# Tuning a nanobody against a Bacteroidota GIY-YIG domain protein

The target, a GIY-YIG domain-containing protein from Bacteroidota: MYWVYILYSKKIDKFYIGSTSNIQNRVEFHNSDYNKIWSRRGKPWELVFSHTFDTNTEALKAEKHIKRQKSRTYISKLINEGWKYKLMPR

The starting nanobody: EVQLVESGGGLVQPGRSLTLSCAASGSTSSSYRMGWYRQAPGKQRELVAAIAHNFKNYADSVKGRFTISRDNAKNSIYLQMNSLRPEDTALYYCARRDLFSSDAIYWGQGTQVTVSS

Predicted structure:
């Protein structure tokens, strides 16, 4: 089971988009002292969206799709409406 | 199993206020998204307001009039509806999604809000 997820930081008013095979551990990492990436500045992070996929490839495609939109309006719509988009190429 | 119980609906005059409540039971997750949806006769169900932790969203038609809030200790969400209009008349549903376990969405039975003079 693989996830695409979105975290929200009220502290810096930003979203983090990622994908993982273990959503609990990944959210804990972002909020831990071991976090050395840019998301360290936004602690504490809150999980505000998740969606599951059967394959890692699908989850990675979902992550890239969300990031390419570069749109807070799109992210808000996704959080409100859920995942409704097909990612599979023909 | 997660059960959702809405309350607080009723008949009110235009311009008045109501507070809806939704209590969840049976939840095992500390991370969840909850929201209020409404359906008027002959229309599709639409989002009214949603909350995930500190992140809140509202439908454009209710911004500035409605406020969603959450009480984690009571496992409940609330919808404060001010300046009610006849077009707010609908069956209001509470919905919940667990963000750590699955894509399952739980729905309440709904509570009727009627705004009429």

The site centres on the target strand running from Glu46 to Thr52. The nanobody's CDR3 lies along it and reaches the helix bearing target Ile23. CDR2 covers target Glu46 and a hydrophobic patch around Tyr8 and Phe15, while CDR1 and the framework meet target Asn80. Numbering is sequential along each chain, not an antibody scheme.

Every structure here is computed, as is every verdict on whether a mutation strengthens, weakens or preserves binding. Each step mutates the reference, the best design so far.

## 1. Phe100Leu and Asp103Glu

In CDR3, Phe100 rests against target Ile23, Gln24, Val27 and Leu47, while Asp103 grazes target Ser50, His51 and Thr52. The pair is predicted to be tolerated, and the reference stands. Leu100 retains target Ile23 and Leu47, and Glu103 finds no lasting partner, suggesting that the ring's extra reach adds little.

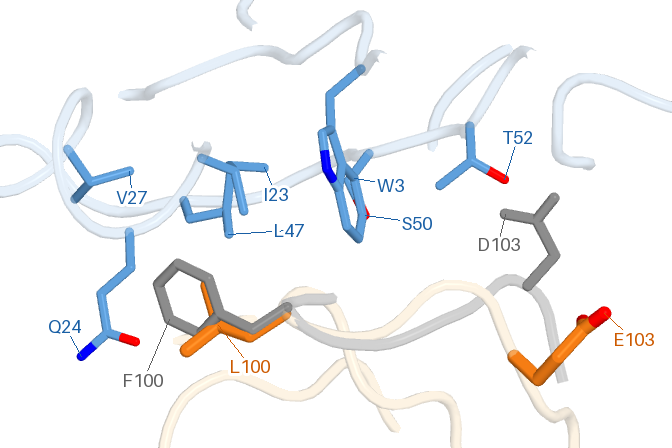
Phe100Leu and Asp103Glu near target Ile23, Leu47 and Thr52, with old side chains gray, new ones orange and target residues blue. Dashes in these pictures mark polar contacts in a single prediction; the text follows the consensus of the predictions, so the two can differ.

## 2. Asn57Thr and Phe100Leu

Asn57 in CDR2 leans on target Asn80, and Phe100 spans target Leu47 and the Ile23 helix. This variant is predicted to bind better and becomes the reference. Thr57 stays against target Asn80 and Leu100 against Ile23 and Leu47, while binder Arg97 and Asp103 gain hydrogen bonds to the backbone of target Ser50 and Thr52, respectively. CDR3 may be better seated, though neither mutation is tested alone.

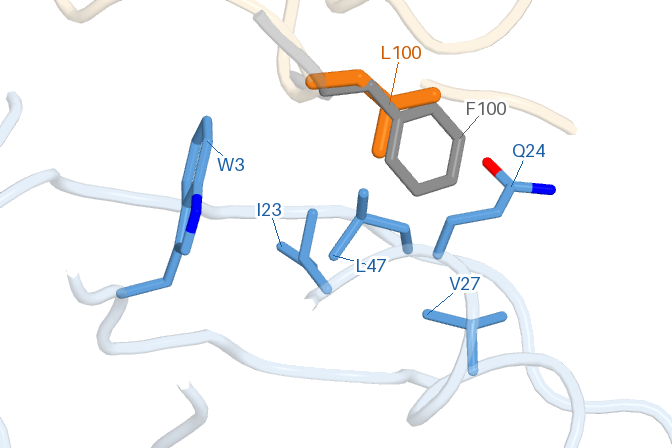
Phe100Leu beside target Ile23, Gln24, Val27 and Leu47.

## 3. Phe55Trp and Asp103Leu

Phe55 in CDR2 nestles among target Tyr8, Phe15, Val48 and Ile79; Asp103 now hydrogen-bonds to target His51 and Thr52. The combination is predicted to be severely damaging and is dropped. No reliable pose emerges. The indole may be too large for the patch, and leucine's side chain cannot hydrogen-bond.

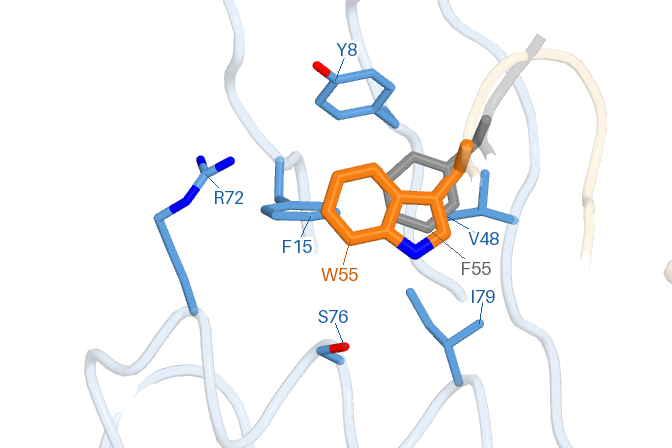
Phe55Trp among target Tyr8, Phe15, Val48 and Ile79.

## 4. Arg97His and Leu99Val

Both CDR3 residues hydrogen-bond to target Ser50, Leu99 through its backbone, with its side chain covering target Leu47, Val48 and Phe49. The variant is predicted to bind far worse, and its placement is uncertain. Both replacements are shorter and plausibly fail to reach the strand.

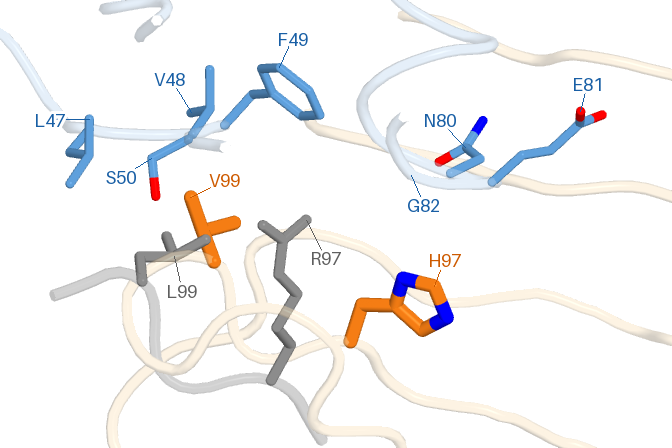
Arg97His and Leu99Val near target Leu47 through Ser50 and Asn80.

## 5. Asn54His and Asp103Ser

Asn54 in CDR2 bonds to target Glu46 through both backbone and side chain; Asp103 holds target His51 and Thr52. Predicted binding is about the same, so the reference stays. His54 preserves the Glu46 bonds and also touches target Lys10. Ser103 makes only glancing contact, and binder Arg97 loses its bond to target Ser50. Either those CDR3 contacts are dispensable or histidine compensates.

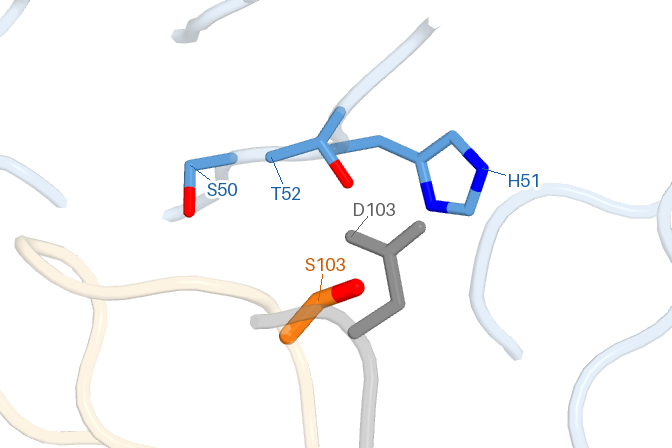
Asp103Ser beside target Ser50, His51 and Thr52.

## 6. Phe55Trp and Ser102Trp

Phe55 occupies the target's hydrophobic patch, whereas Ser102 in CDR3 has no persistent contact. Much worse binding is predicted, with no trustworthy pose. Both variants carrying Trp55 fare badly, which points to crowding at the patch, although each has a second mutation that could contribute.

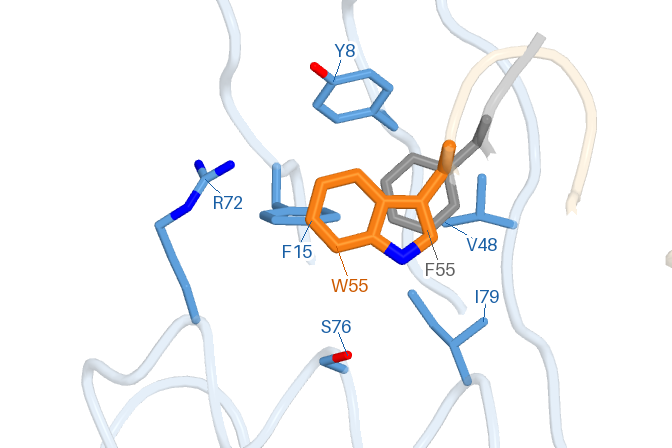
Phe55Trp with target Tyr8, Phe15, Ser76 and Ile79.

## 7. Asn54Val and Thr57Asp

Asn54 bonds to target Glu46, and Thr57 sits against target Asn80. These mutations are predicted to be damaging. Val54 touches target Lys10 and keeps only the backbone bond to Glu46, while Asp57 gains a bond to Asn80. Binder His53 and Phe55 add backbone bonds to target Glu46, but Ala52, Arg97 and Leu100 lose contacts with the strand. The new bonds apparently do not repay those losses.

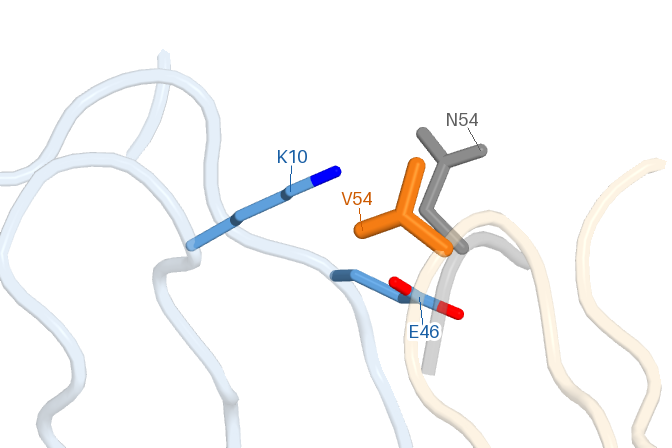
Asn54Val beside target Lys10 and Glu46.

## 8. Arg97Leu and Leu99Asp

Arg97 reaches the backbone of target Ser50, and Leu99 lies across target Leu47 through Phe49. This pair is predicted to bind far worse and cannot be placed reliably. Pressing a carboxylate against a hydrophobic surface is probably costly, and Leu97 lacks arginine's hydrogen-bond donors.

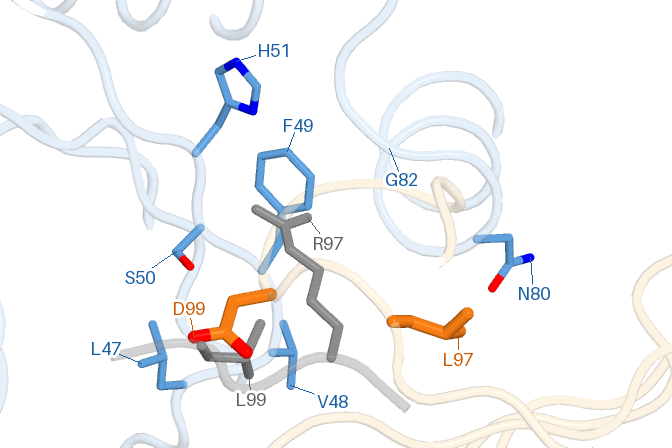
Arg97Leu and Leu99Asp, overlaid on the reference pose, near target Leu47 through His51.

## 9. Ser101Gly and Asp103Asn

Ser101 in CDR3 skims target Met1 and Trp3; Asp103 bonds to target His51 and Thr52. The change is predicted to be neutral and is not kept. Gly101 forms a backbone bond to target Trp3, while binder Arg97 releases target Ser50. Asn103 reproduces aspartate's contacts, so the negative charge seems unnecessary.

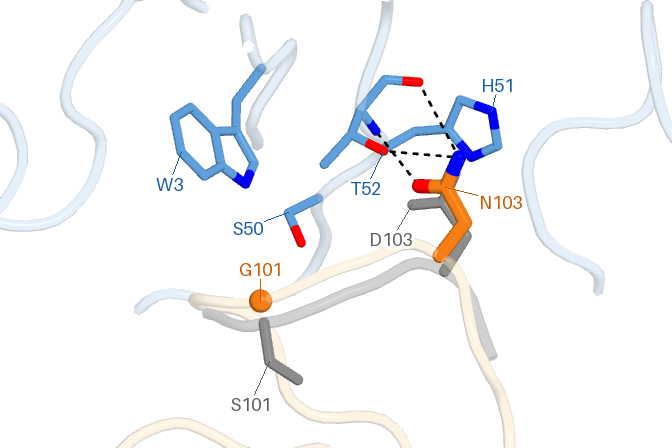
Ser101Gly and Asp103Asn near target Trp3, His51 and Thr52.

## 10. Arg97Ser and Leu100Val

Arg97 bonds to target Ser50, and Leu100 touches target Ile23 and Leu47. The variant is predicted to bind worse. With no dependable pose, lost reach is only a guess. Arg97's bond has disappeared in neutral variants too, so its loss alone is an unlikely explanation.

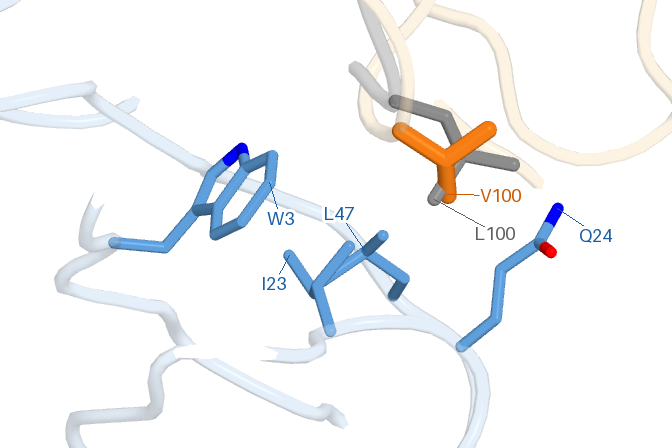
Leu100Val near target Trp3, Ile23, Gln24 and Leu47.

## 11. Leu100Phe and Asp103Pro

Leu100 contacts target Ile23 and Leu47, while Asp103 engages target His51 and Thr52. Together the mutations are predicted to be damaging. Phe100 regains target Gln24 and Val27, but Pro103 merely brushes Thr52. Since serine was tolerated at 103 with similarly sparse contact, proline's backbone constraint or the returning ring may be responsible.

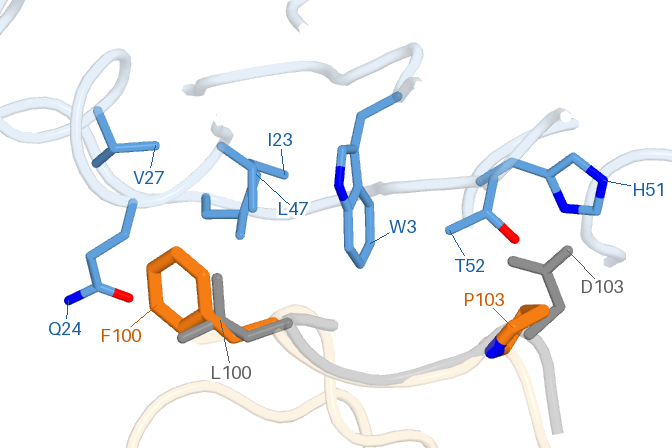
Leu100Phe and Asp103Pro with target Ile23, Val27, Leu47 and Thr52.

## 12. Arg33Thr and Asp103Tyr

Arg33 in CDR1 lies against target Ile79 and bonds to Asn80; Asp103 bonds to target His51 and Thr52. The prediction is for worse binding. Thr33 scarcely reaches target Val48, and Tyr103 touches both of aspartate's partners but bonds only to Thr52. Binder Phe55 loses target Val48, and Arg97 loses target Ser50. Giving up Arg33's contacts without a firm substitute may be the cost.

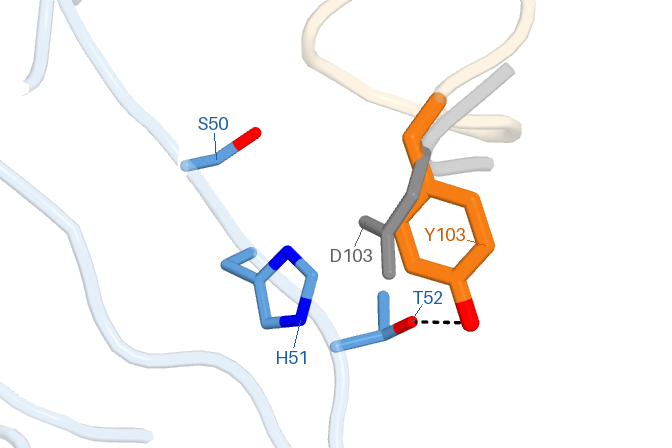
Asp103Tyr beside target Ser50, His51 and Thr52.

## 13. Asn54Gly and Asp103Gly

These side chains bond to opposite ends of the target strand, Asn54 at Glu46 and Asp103 at His51 and Thr52. Removing both is predicted to be damaging. Gly54 retains its backbone bond, Gly103 disengages, and binder Arg97 lets go of target Ser50. Fewer polar contacts and floppier loops could both contribute.

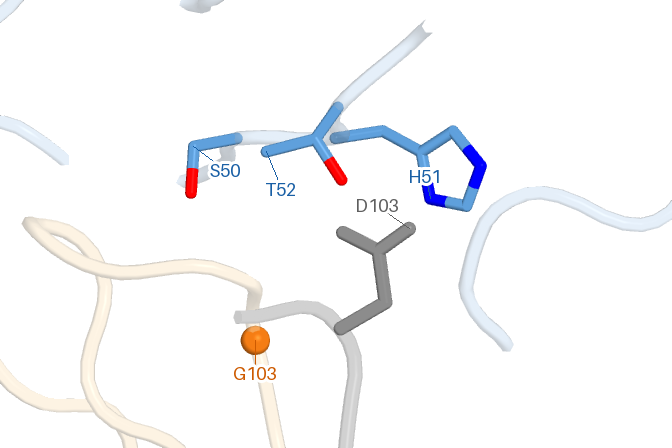
Asp103Gly near target Ser50, His51 and Thr52.

## 14. Leu99Phe and Leu100Asn

Leu99 covers target Leu47 through Phe49, and Leu100 meets target Ile23 and Leu47. This variant is predicted to bind worse, and its pose is unresolved. Phenylalanine may fit the strand poorly, while asparagine brings a polar amide to a greasy surface.

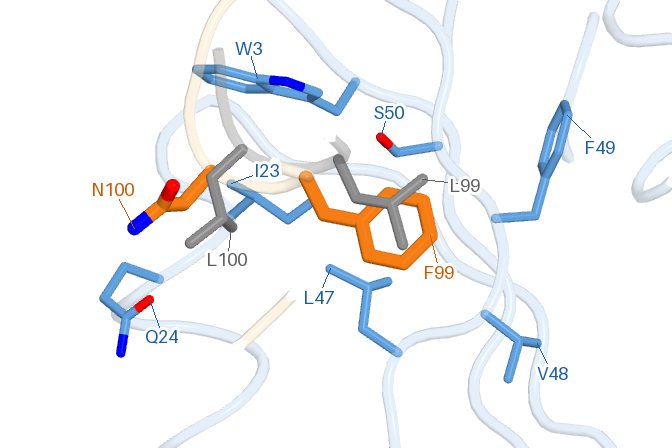
Leu99Phe and Leu100Asn near target Ile23 and Leu47 through Ser50.

## 15. His53Gly and Ser102Pro

His53 in CDR2 rests on target Glu46 and Leu47; Ser102 has no stable partner. The pair is predicted to be advantageous, and both mutations enter the reference. Pro102 settles against target Ser50 and Thr52, and binder Leu100 gains a backbone bond to target Trp3. Gly53 hardly meets target Glu46, and binder Phe55, Arg97 and Leu100 lose target Val48, Ser50 and Leu47, respectively. Proline may stiffen CDR3 usefully, or glycine may relax the CDR2 turn; their effects cannot be separated.

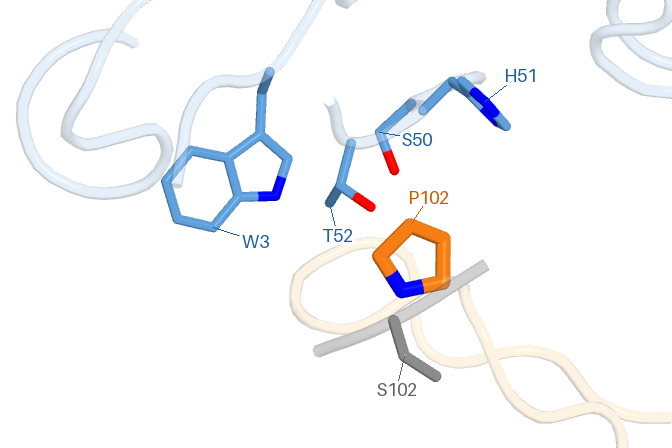
Ser102Pro with target Trp3, Ser50, His51 and Thr52.

## 16. Ser31Arg and Ala52Leu

Ser31 in CDR1 touches target Leu47, and Ala52 in CDR2 abuts target Val48. The mutations are predicted to be highly damaging, leaving no credible pose. Both put bulk where a small residue meets the strand, so a clash seems likely.

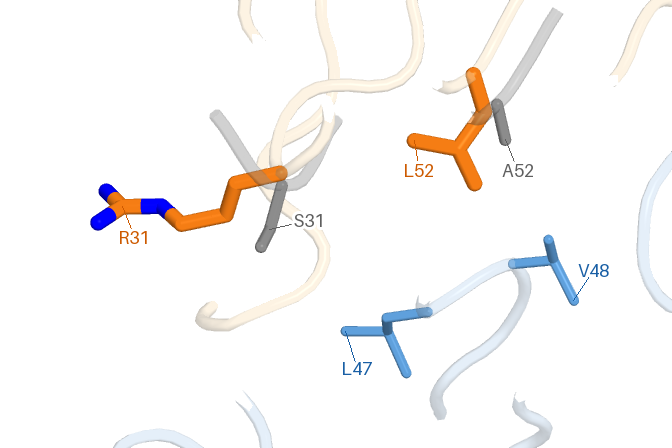
Ser31Arg and Ala52Leu beside target Leu47 and Val48.

## 17. Arg33Asn and Ile105Tyr

Arg33 touches target Ile79 and bonds to Asn80, while Ile105 in CDR3 has no consistent contact. The variant is predicted to bind better and becomes the reference. The pose shifts: Asn33 bonds to the backbone of target Val48, and Tyr105 lies against target Lys86 and Leu87. Framework Tyr37 and Arg45 meet target Met88, and Tyr37 bonds to the backbone of target Asn80. Binder Leu100, Pro102 and Asp103 each give up some contact. The broader footprint on the target's C-terminal loop probably outweighs this, though neither mutation can be credited alone.

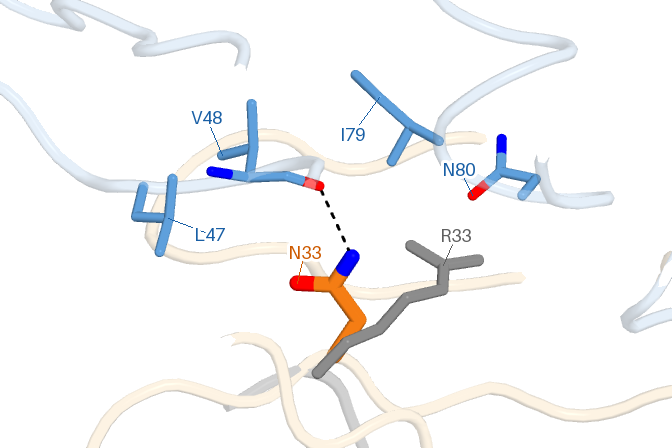
Arg33Asn among target Leu47, Val48, Ile79 and Asn80.

## The resulting design and what the target wants

The best design carries Arg33Asn, His53Gly, Asn57Thr, Phe100Leu, Ser102Pro and Ile105Tyr. It is predicted to bind far better than the start, with moderate confidence in the modelled interface.

Its sequence: EVQLVESGGGLVQPGRSLTLSCAASGSTSSSYNMGWYRQAPGKQRELVAAIAGNFKTYADSVKGRFTISRDNAKNSIYLQMNSLRPEDTALYYCARRDLLSPDAYYWGQGTQVTVSS

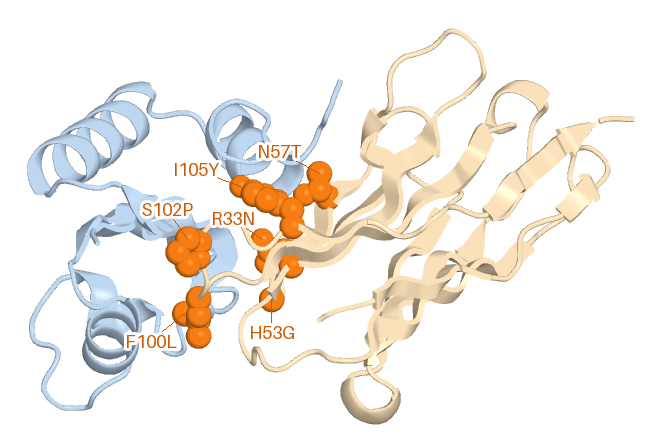
The final complex, with the target pale blue, the binder pale orange and side chains that differ from the start as orange spheres.

The predictions favor a binder that follows the target strand closely, though paired mutations make each preference an inference. At the core they favor leucine at binder 99 over target Leu47 through Phe49, a small residue at 52 against target Val48, and phenylalanine at 55 on the target's Tyr8 and Phe15. Around this they favor hydrogen bonds: Asn33 and Arg97 to the strand's backbone, asparagine or histidine at 54 to target Glu46, and Thr57 to target Asn80. Gly53 with Pro102 appears to suit the loops, while Tyr105 and framework Tyr37, Arg45 and Trp107 cover target Lys86 through Pro89.

Binder position 103 looks more permissive, accepting several polar residues. The predictions argue against tryptophan at 55, added bulk at 31 and 52 together, glycine at both 54 and 103, and the tested replacements of Arg97 and Leu99.